# Interface substitutions in a minibinder against malonate decarboxylase acyl carrier protein

The target is the malonate decarboxylase acyl carrier protein of Pseudomonas fluorescens.

Target sequence: METLSFEFPAGQPGRGRALVGCVGSGDLEVLLEPGQPGKLSIQVQTSVNGSASRWQHLFERLFDGQTPPALLIDIHDFGATPGVVRLRLEQGFEEIGHD

Starting binder sequence: LSIEERRKRLFRTLLVFFRNLYRNIARIGGGDKDVENLIDEVENVINDEGSSKKLDVRWMKNLRRALKKKAKKAGDLESAEGLDETYDHFLRDL

Folding the sequences together gives this model.
């Protein structure tokens, strides 16, 4: 398991908490919590070694042209493809937007 | 949550995923009014806003197909490659 950390510019803190996804091959768990204003922090614990640049590219595409809310995001990855990671992150964002 | 509300939330999640991915695709290959109109129609069906049509998986199948075609046309193979697996993953959540 590798632990990776990423930071991105953000706006105001998100509201509420969300836990989405599941423990299973090809999936991930995502915990989203309010963060410090101006910063989106992502910590990834992954079973796929040497994947830091892939995660960075995925996040850059996901946030391109947007200012996300300030959140602390914890990801436990069990070998998810980029599309599944994106789906689970969007699921989490949708859930915190309803609190 | 009721079964109906959970189902709506899952469809909403997939729509948001598709809309976000379309933004990436359109930045590479330009906009596509037909795809944009389909996204808007699916959103109306999900939200019960001015639509007489029923919400079912065919809406998502149609949108997945349209996005995959647009992604390939734009040369965004990264977006195109993941769509089928991600859609299949969504179906397991239903």

Every structure and every verdict on binding here comes from prediction, not measurement.

## 1. L14D

Binder L14, in helix 1, only grazes target L87. The L14D variant looks like a far worse binder than the starting design in the prediction. It has no reliable placement on the target, perhaps because a charge at this hydrophobic position disturbs the binder's own packing.

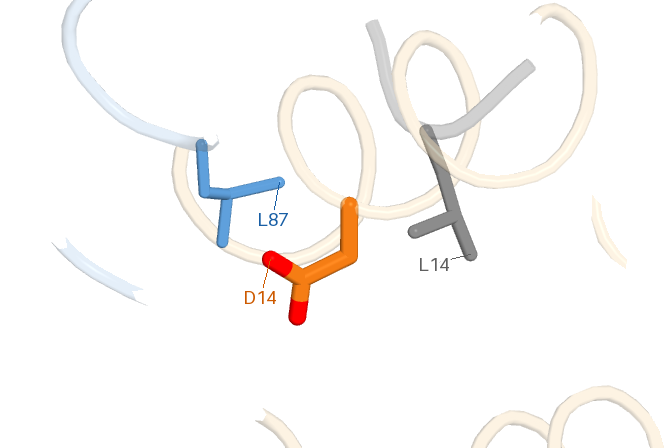
L14D beside target L87, with the old side chain gray, the new one orange and target residues blue. These views use one predicted model apiece and draw its polar contacts as dashes; the description keeps to bonds found in a majority of the models.

## 2. I3R

Binder I3, early in helix 1, makes no persistent contact with the target. Introducing I3R raises the predicted affinity, and this candidate becomes the working design. The arginine finds no lasting partner either, so the contacts do not explain the gain.

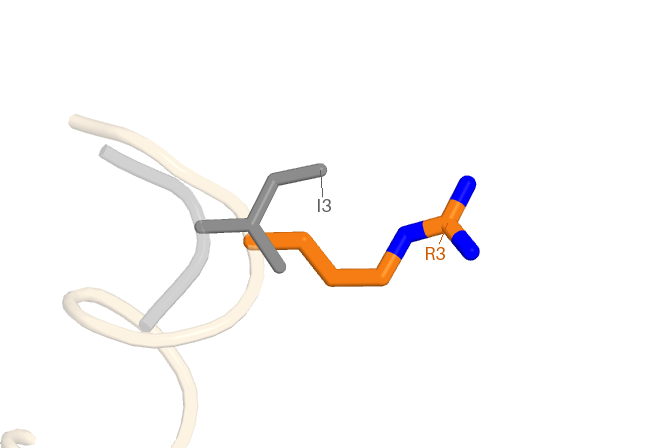
I3R, with no target residue near enough to draw.

## 3. D93Q

Binder D93, in helix 4, forms a salt bridge with target R88. As far as predicted binding goes, D93Q is detrimental. Glutamine only brushes target D27 and R88. The lost charge pair is the likely cause, though helix 1 contacts also shift.

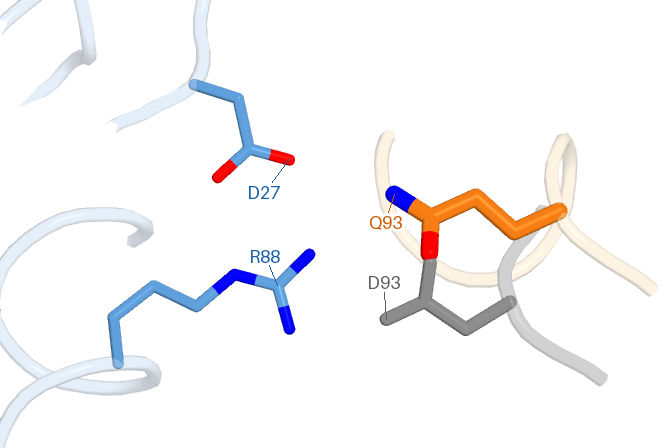
D93Q with target D27 and R88.

## 4. T86V and H89A

In binder helix 4, T86 rests against target L87, and H89 against target V84. With T86V and H89A together, computed binding is far weaker than that of the working design. No dependable pose emerges, and neither substitution can be blamed individually.

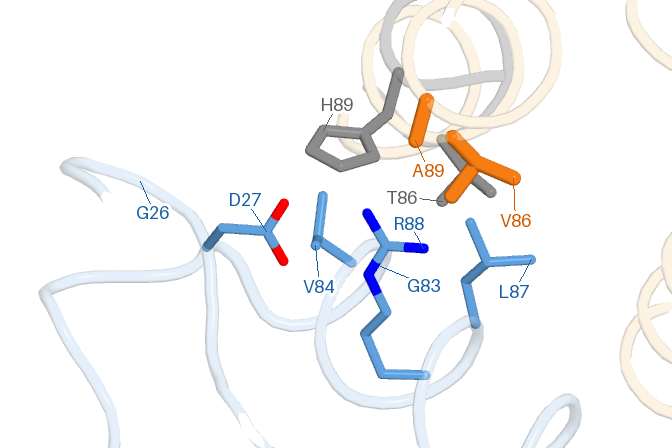
T86V and H89A with target D27, G83, V84, L87 and R88.

## 5. L21W

Binder L21, in helix 1, lightly touches target R61 and R86. The modelled L21W variant looks like a much poorer binder than the working design. Its docking is uncertain, possibly because the large indole does not fit where leucine does.

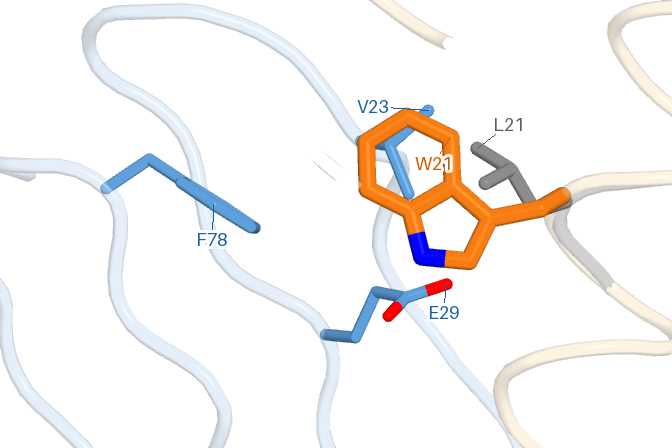
L21W near target V23, E29 and F78, with the previous binder overlaid on the new pose.

## 6. R23N

Binder R23, in helix 1, hydrogen-bonds to the backbone of target L62 and D64 and lies against Q66, close to the like-charged target R86. Introducing R23N probably lowers the predicted affinity. Asparagine holds no stable contact, presumably for lack of reach.

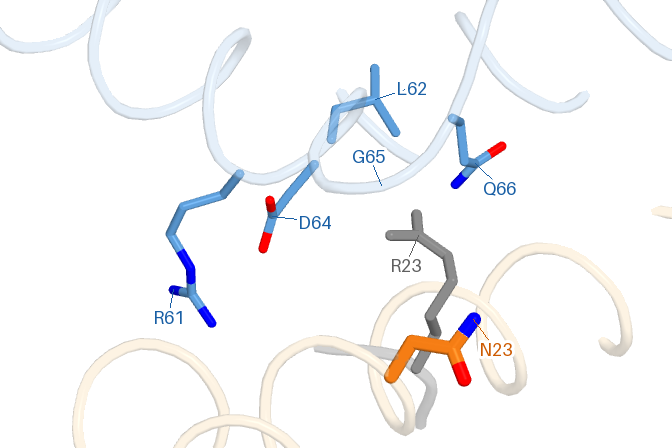
R23N with target R61, L62, D64, G65 and Q66.

## 7. R23H and D93R

This candidate replaces both binder R23, with its bonds to the target backbone, and binder D93, the partner of target R88. For predicted binding, the R23H and D93R pair is detrimental. Histidine keeps the contacts with target D64 and Q66 but loses L62. Binder R93 meets target C22 and pairs with D27, yet sits near the positive R88. Repulsion there may contribute, although the two effects cannot be separated.

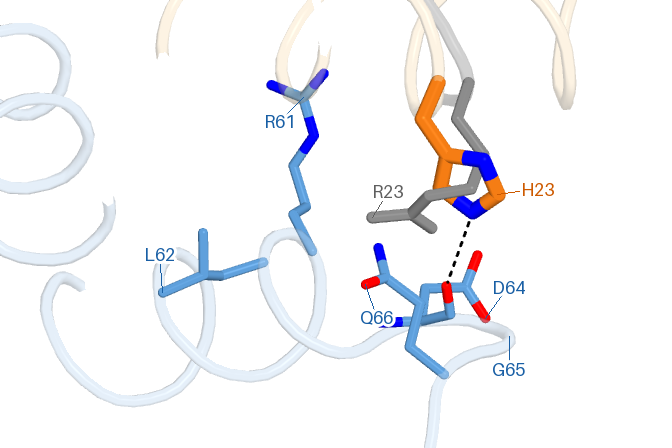
R23H with target R61, L62, D64, G65 and Q66.

## 8. E85S

Binder E85, in helix 4, leans on target T81 and hydrogen-bonds to it. Computed binding of the E85S variant is on par with that of the working design. Serine retains the hydrogen bond, suggesting that glutamate's charge and length matter little here. The substitution is not carried forward.

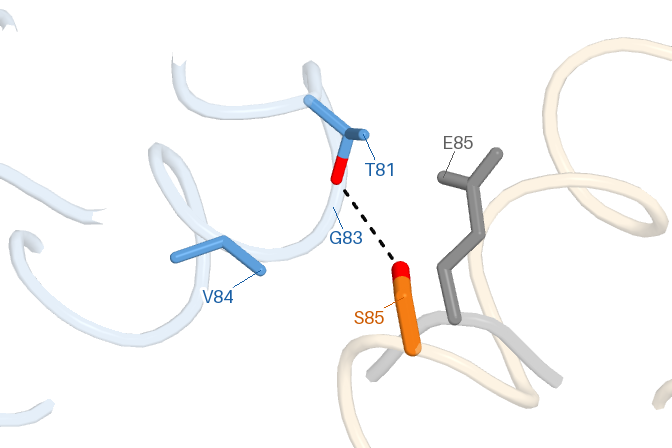
E85S with target T81, G83 and V84.

## 9. T86H

Binder T86, the helix 4 contact with target L87, now changes alone. The T86H variant looks like a far worse binder in the prediction, with no trustworthy pose. An imidazole ring may be too bulky for this close approach.

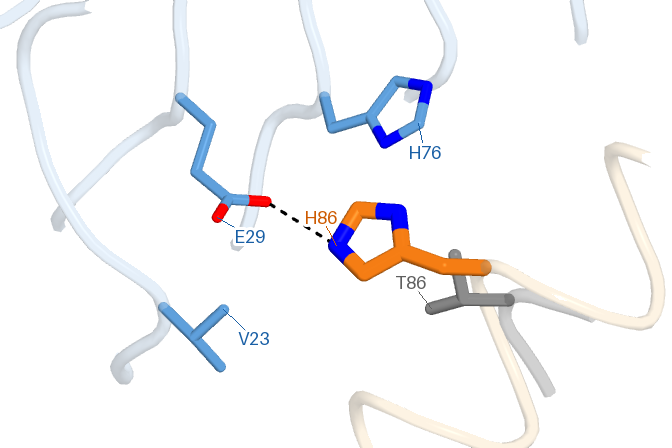
T86H near target V23, E29 and H76, with the previous binder overlaid on the new pose.

## 10. L21R

Binder L21, with its slight contact to target R61 and R86, now becomes arginine. Introducing L21R sharply lowers the predicted affinity and leaves the placement unresolved. Two target arginines are unwelcoming neighbours for another, but since tryptophan also fails, a need for a modestly sized hydrophobic residue is the simpler inference.

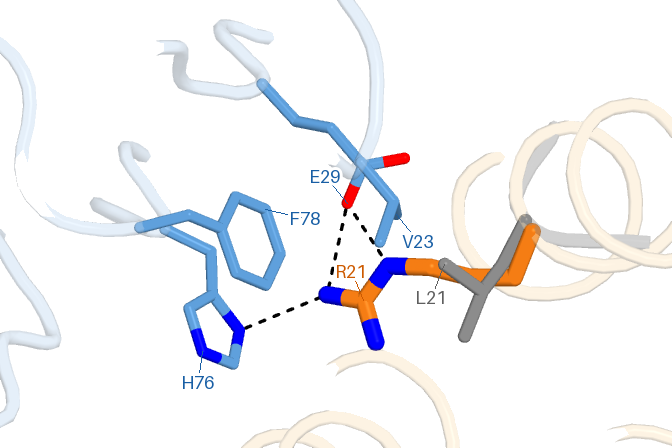
L21R near target V23, E29, H76 and F78, with the previous binder overlaid on the new pose.

## 11. N24Q

Binder N24, in helix 1, sits against target R61 and hydrogen-bonds to its backbone and to target R86. As far as modelled binding goes, N24Q is severely detrimental. No convincing complex forms. Glutamine offers the same amide one methylene farther out, so these bonds probably depend on exact length.

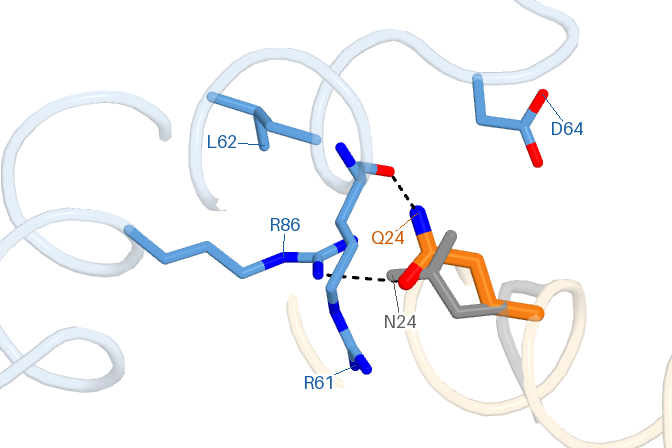
N24Q with target R61, L62, D64 and R86.

## 12. N20Y

Binder N20, in helix 1, contacts target E90 through packing and a hydrogen bond. For the N20Y variant, predicted binding is far weaker than that of the working design. The pose is too uncertain to interpret, but an aromatic ring plausibly crowds this polar site.

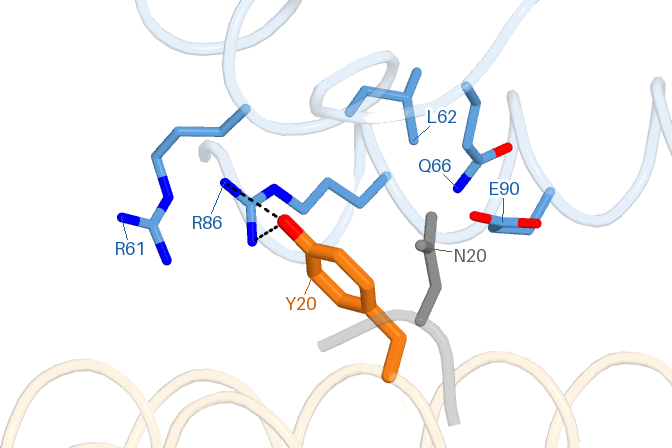
N20Y with target R61, L62, Q66, R86 and E90.

## 13. V16K

Binder V16, in helix 1, lies against target E90. The modelled V16K variant looks like a far better binder and becomes the working design, retaining I3R. Lysine forms a salt bridge with target E94. A long, positive side chain seems to suit this acidic patch much better than a short, nonpolar one.

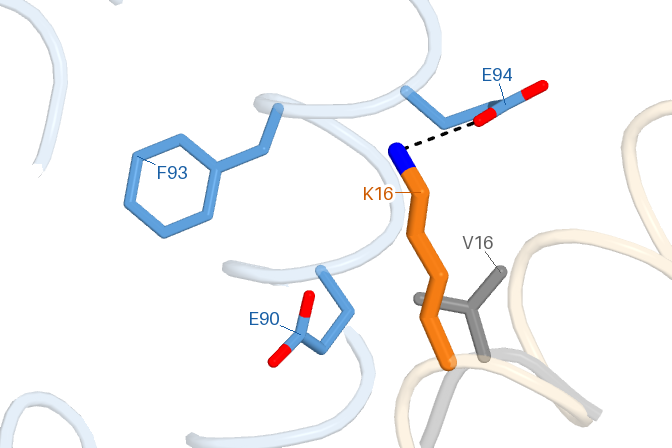
V16K with target E90, F93 and E94.

## 14. R23K

In the updated working design, binder R23 bonds to the backbone of target D64 and rests on Q66. Introducing R23K lowers the expected affinity. Lysine merely skims target Q66 and loses the backbone bond, so positive charge alone appears insufficient.

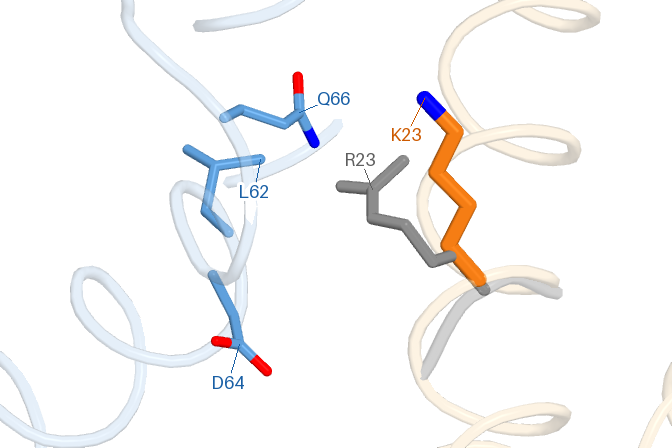
R23K with target L62, D64 and Q66.

## 15. R23N with V16K present

R23N again replaces the binder arginine that reaches target D64 and Q66. For predicted binding, it is slightly detrimental in this background. Asparagine again has no lasting contact, while binder N20 shifts from target Q66 and E90 to L62. That rearrangement may partly offset the loss of arginine's contacts.

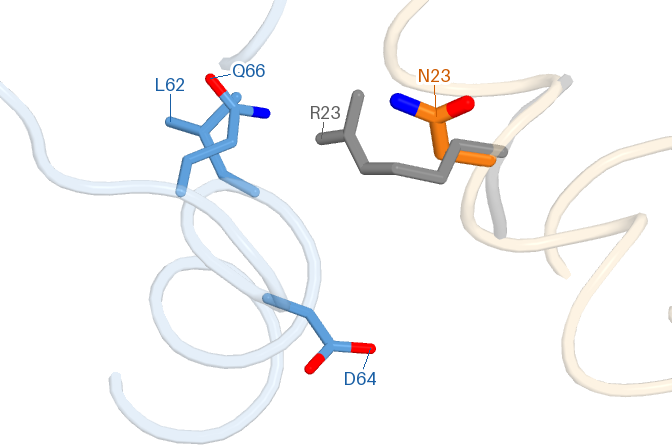
R23N with target L62, D64 and Q66.

## 16. R27K

Binder R27, in helix 1, lies against target D64 and forms a salt bridge with it. Computed binding of the R27K variant matches that of the working design, which stays unchanged. Lysine preserves the salt bridge, suggesting that charge is the main requirement here.

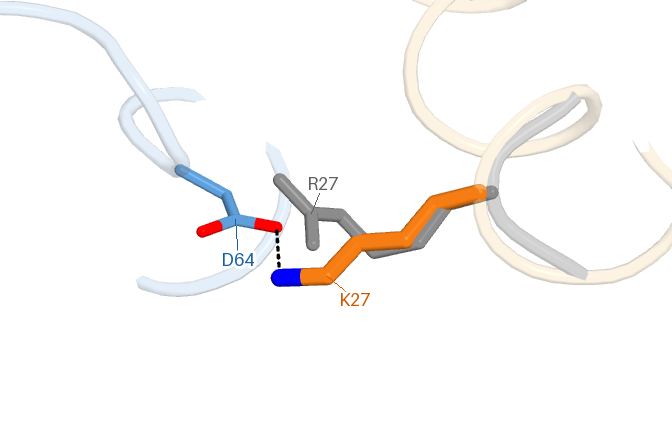
R27K with target D64.

## 17. F17V and G82E

Binder F17, in helix 1, packs against target G83, R86 and L87, while binder G82, in helix 4, has no regular partner. The variant with F17V and G82E looks like a better binder in the prediction, and both substitutions are kept.

Valine touches target R86, L87 and E90. The glutamate forms salt bridges with target R61 and R86 and lies against P82 and G83, while binder D76 gives up its bridge to R61. The smaller valine may leave room for glutamate to reach both arginines, but neither substitution is tested alone.

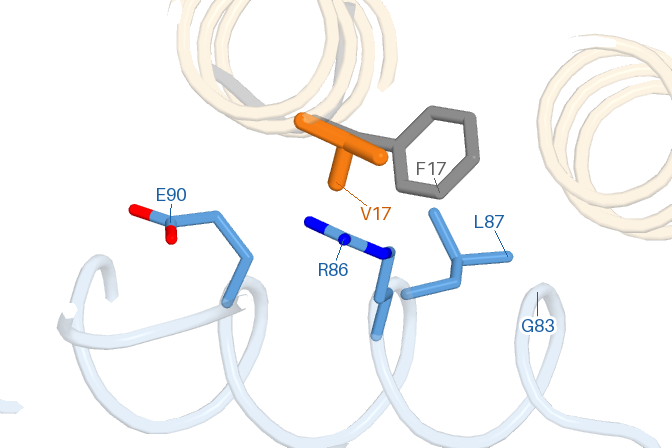
F17V with target G83, R86, L87 and E90.

## The final design and what this target favors

The best design overall carries I3R, V16K, F17V and G82E. It is predicted to bind far better than the start, with a confidently modelled interface.

Final binder sequence: LSREERRKRLFRTLLKVFRNLYRNIARIGGGDKDVENLIDEVENVINDEGSSKKLDVRWMKNLRRALKKKAKKAGDLESAEELDETYDHFLRDL

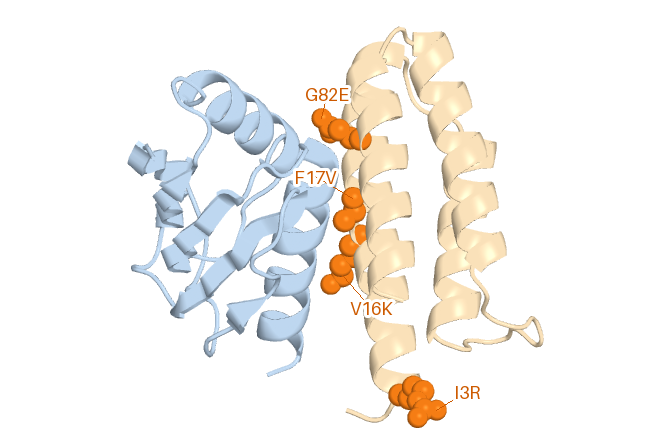
The final complex, with the target pale blue, the binder pale orange and side chains that differ from the start as orange spheres.

The predictions favor two helices that complement the target's charges. On binder helix 1, that means basic residues at 12 and 16 facing target E94, and arginine or lysine at 27 facing target D64. Between them, the binder does best with asparagines at 20 and 24, leucine at 21 and arginine at 23. Arginine is also preferred to isoleucine at binder position 3, for no evident interfacial reason.

On helix 4, the favored design presents E78 and E82 to target R61, with E82 also reaching target R86, and D93 to target R88. The support for binder E82 applies only in combination with valine at 17. Binder T86 and H89 cover target G83, V84 and L87, while position 85 accepts either glutamate or serine as a hydrogen-bonding partner for target T81.

The predictions argue against larger side chains at binder positions 20, 21, 24 and 86, against aspartate at 14, and against giving up the acid at 93. Even conservative substitutions need care: lysine can stand in for arginine at 27 but falls short at 23, and one extra methylene at 24 is enough to unsettle the modelled complex.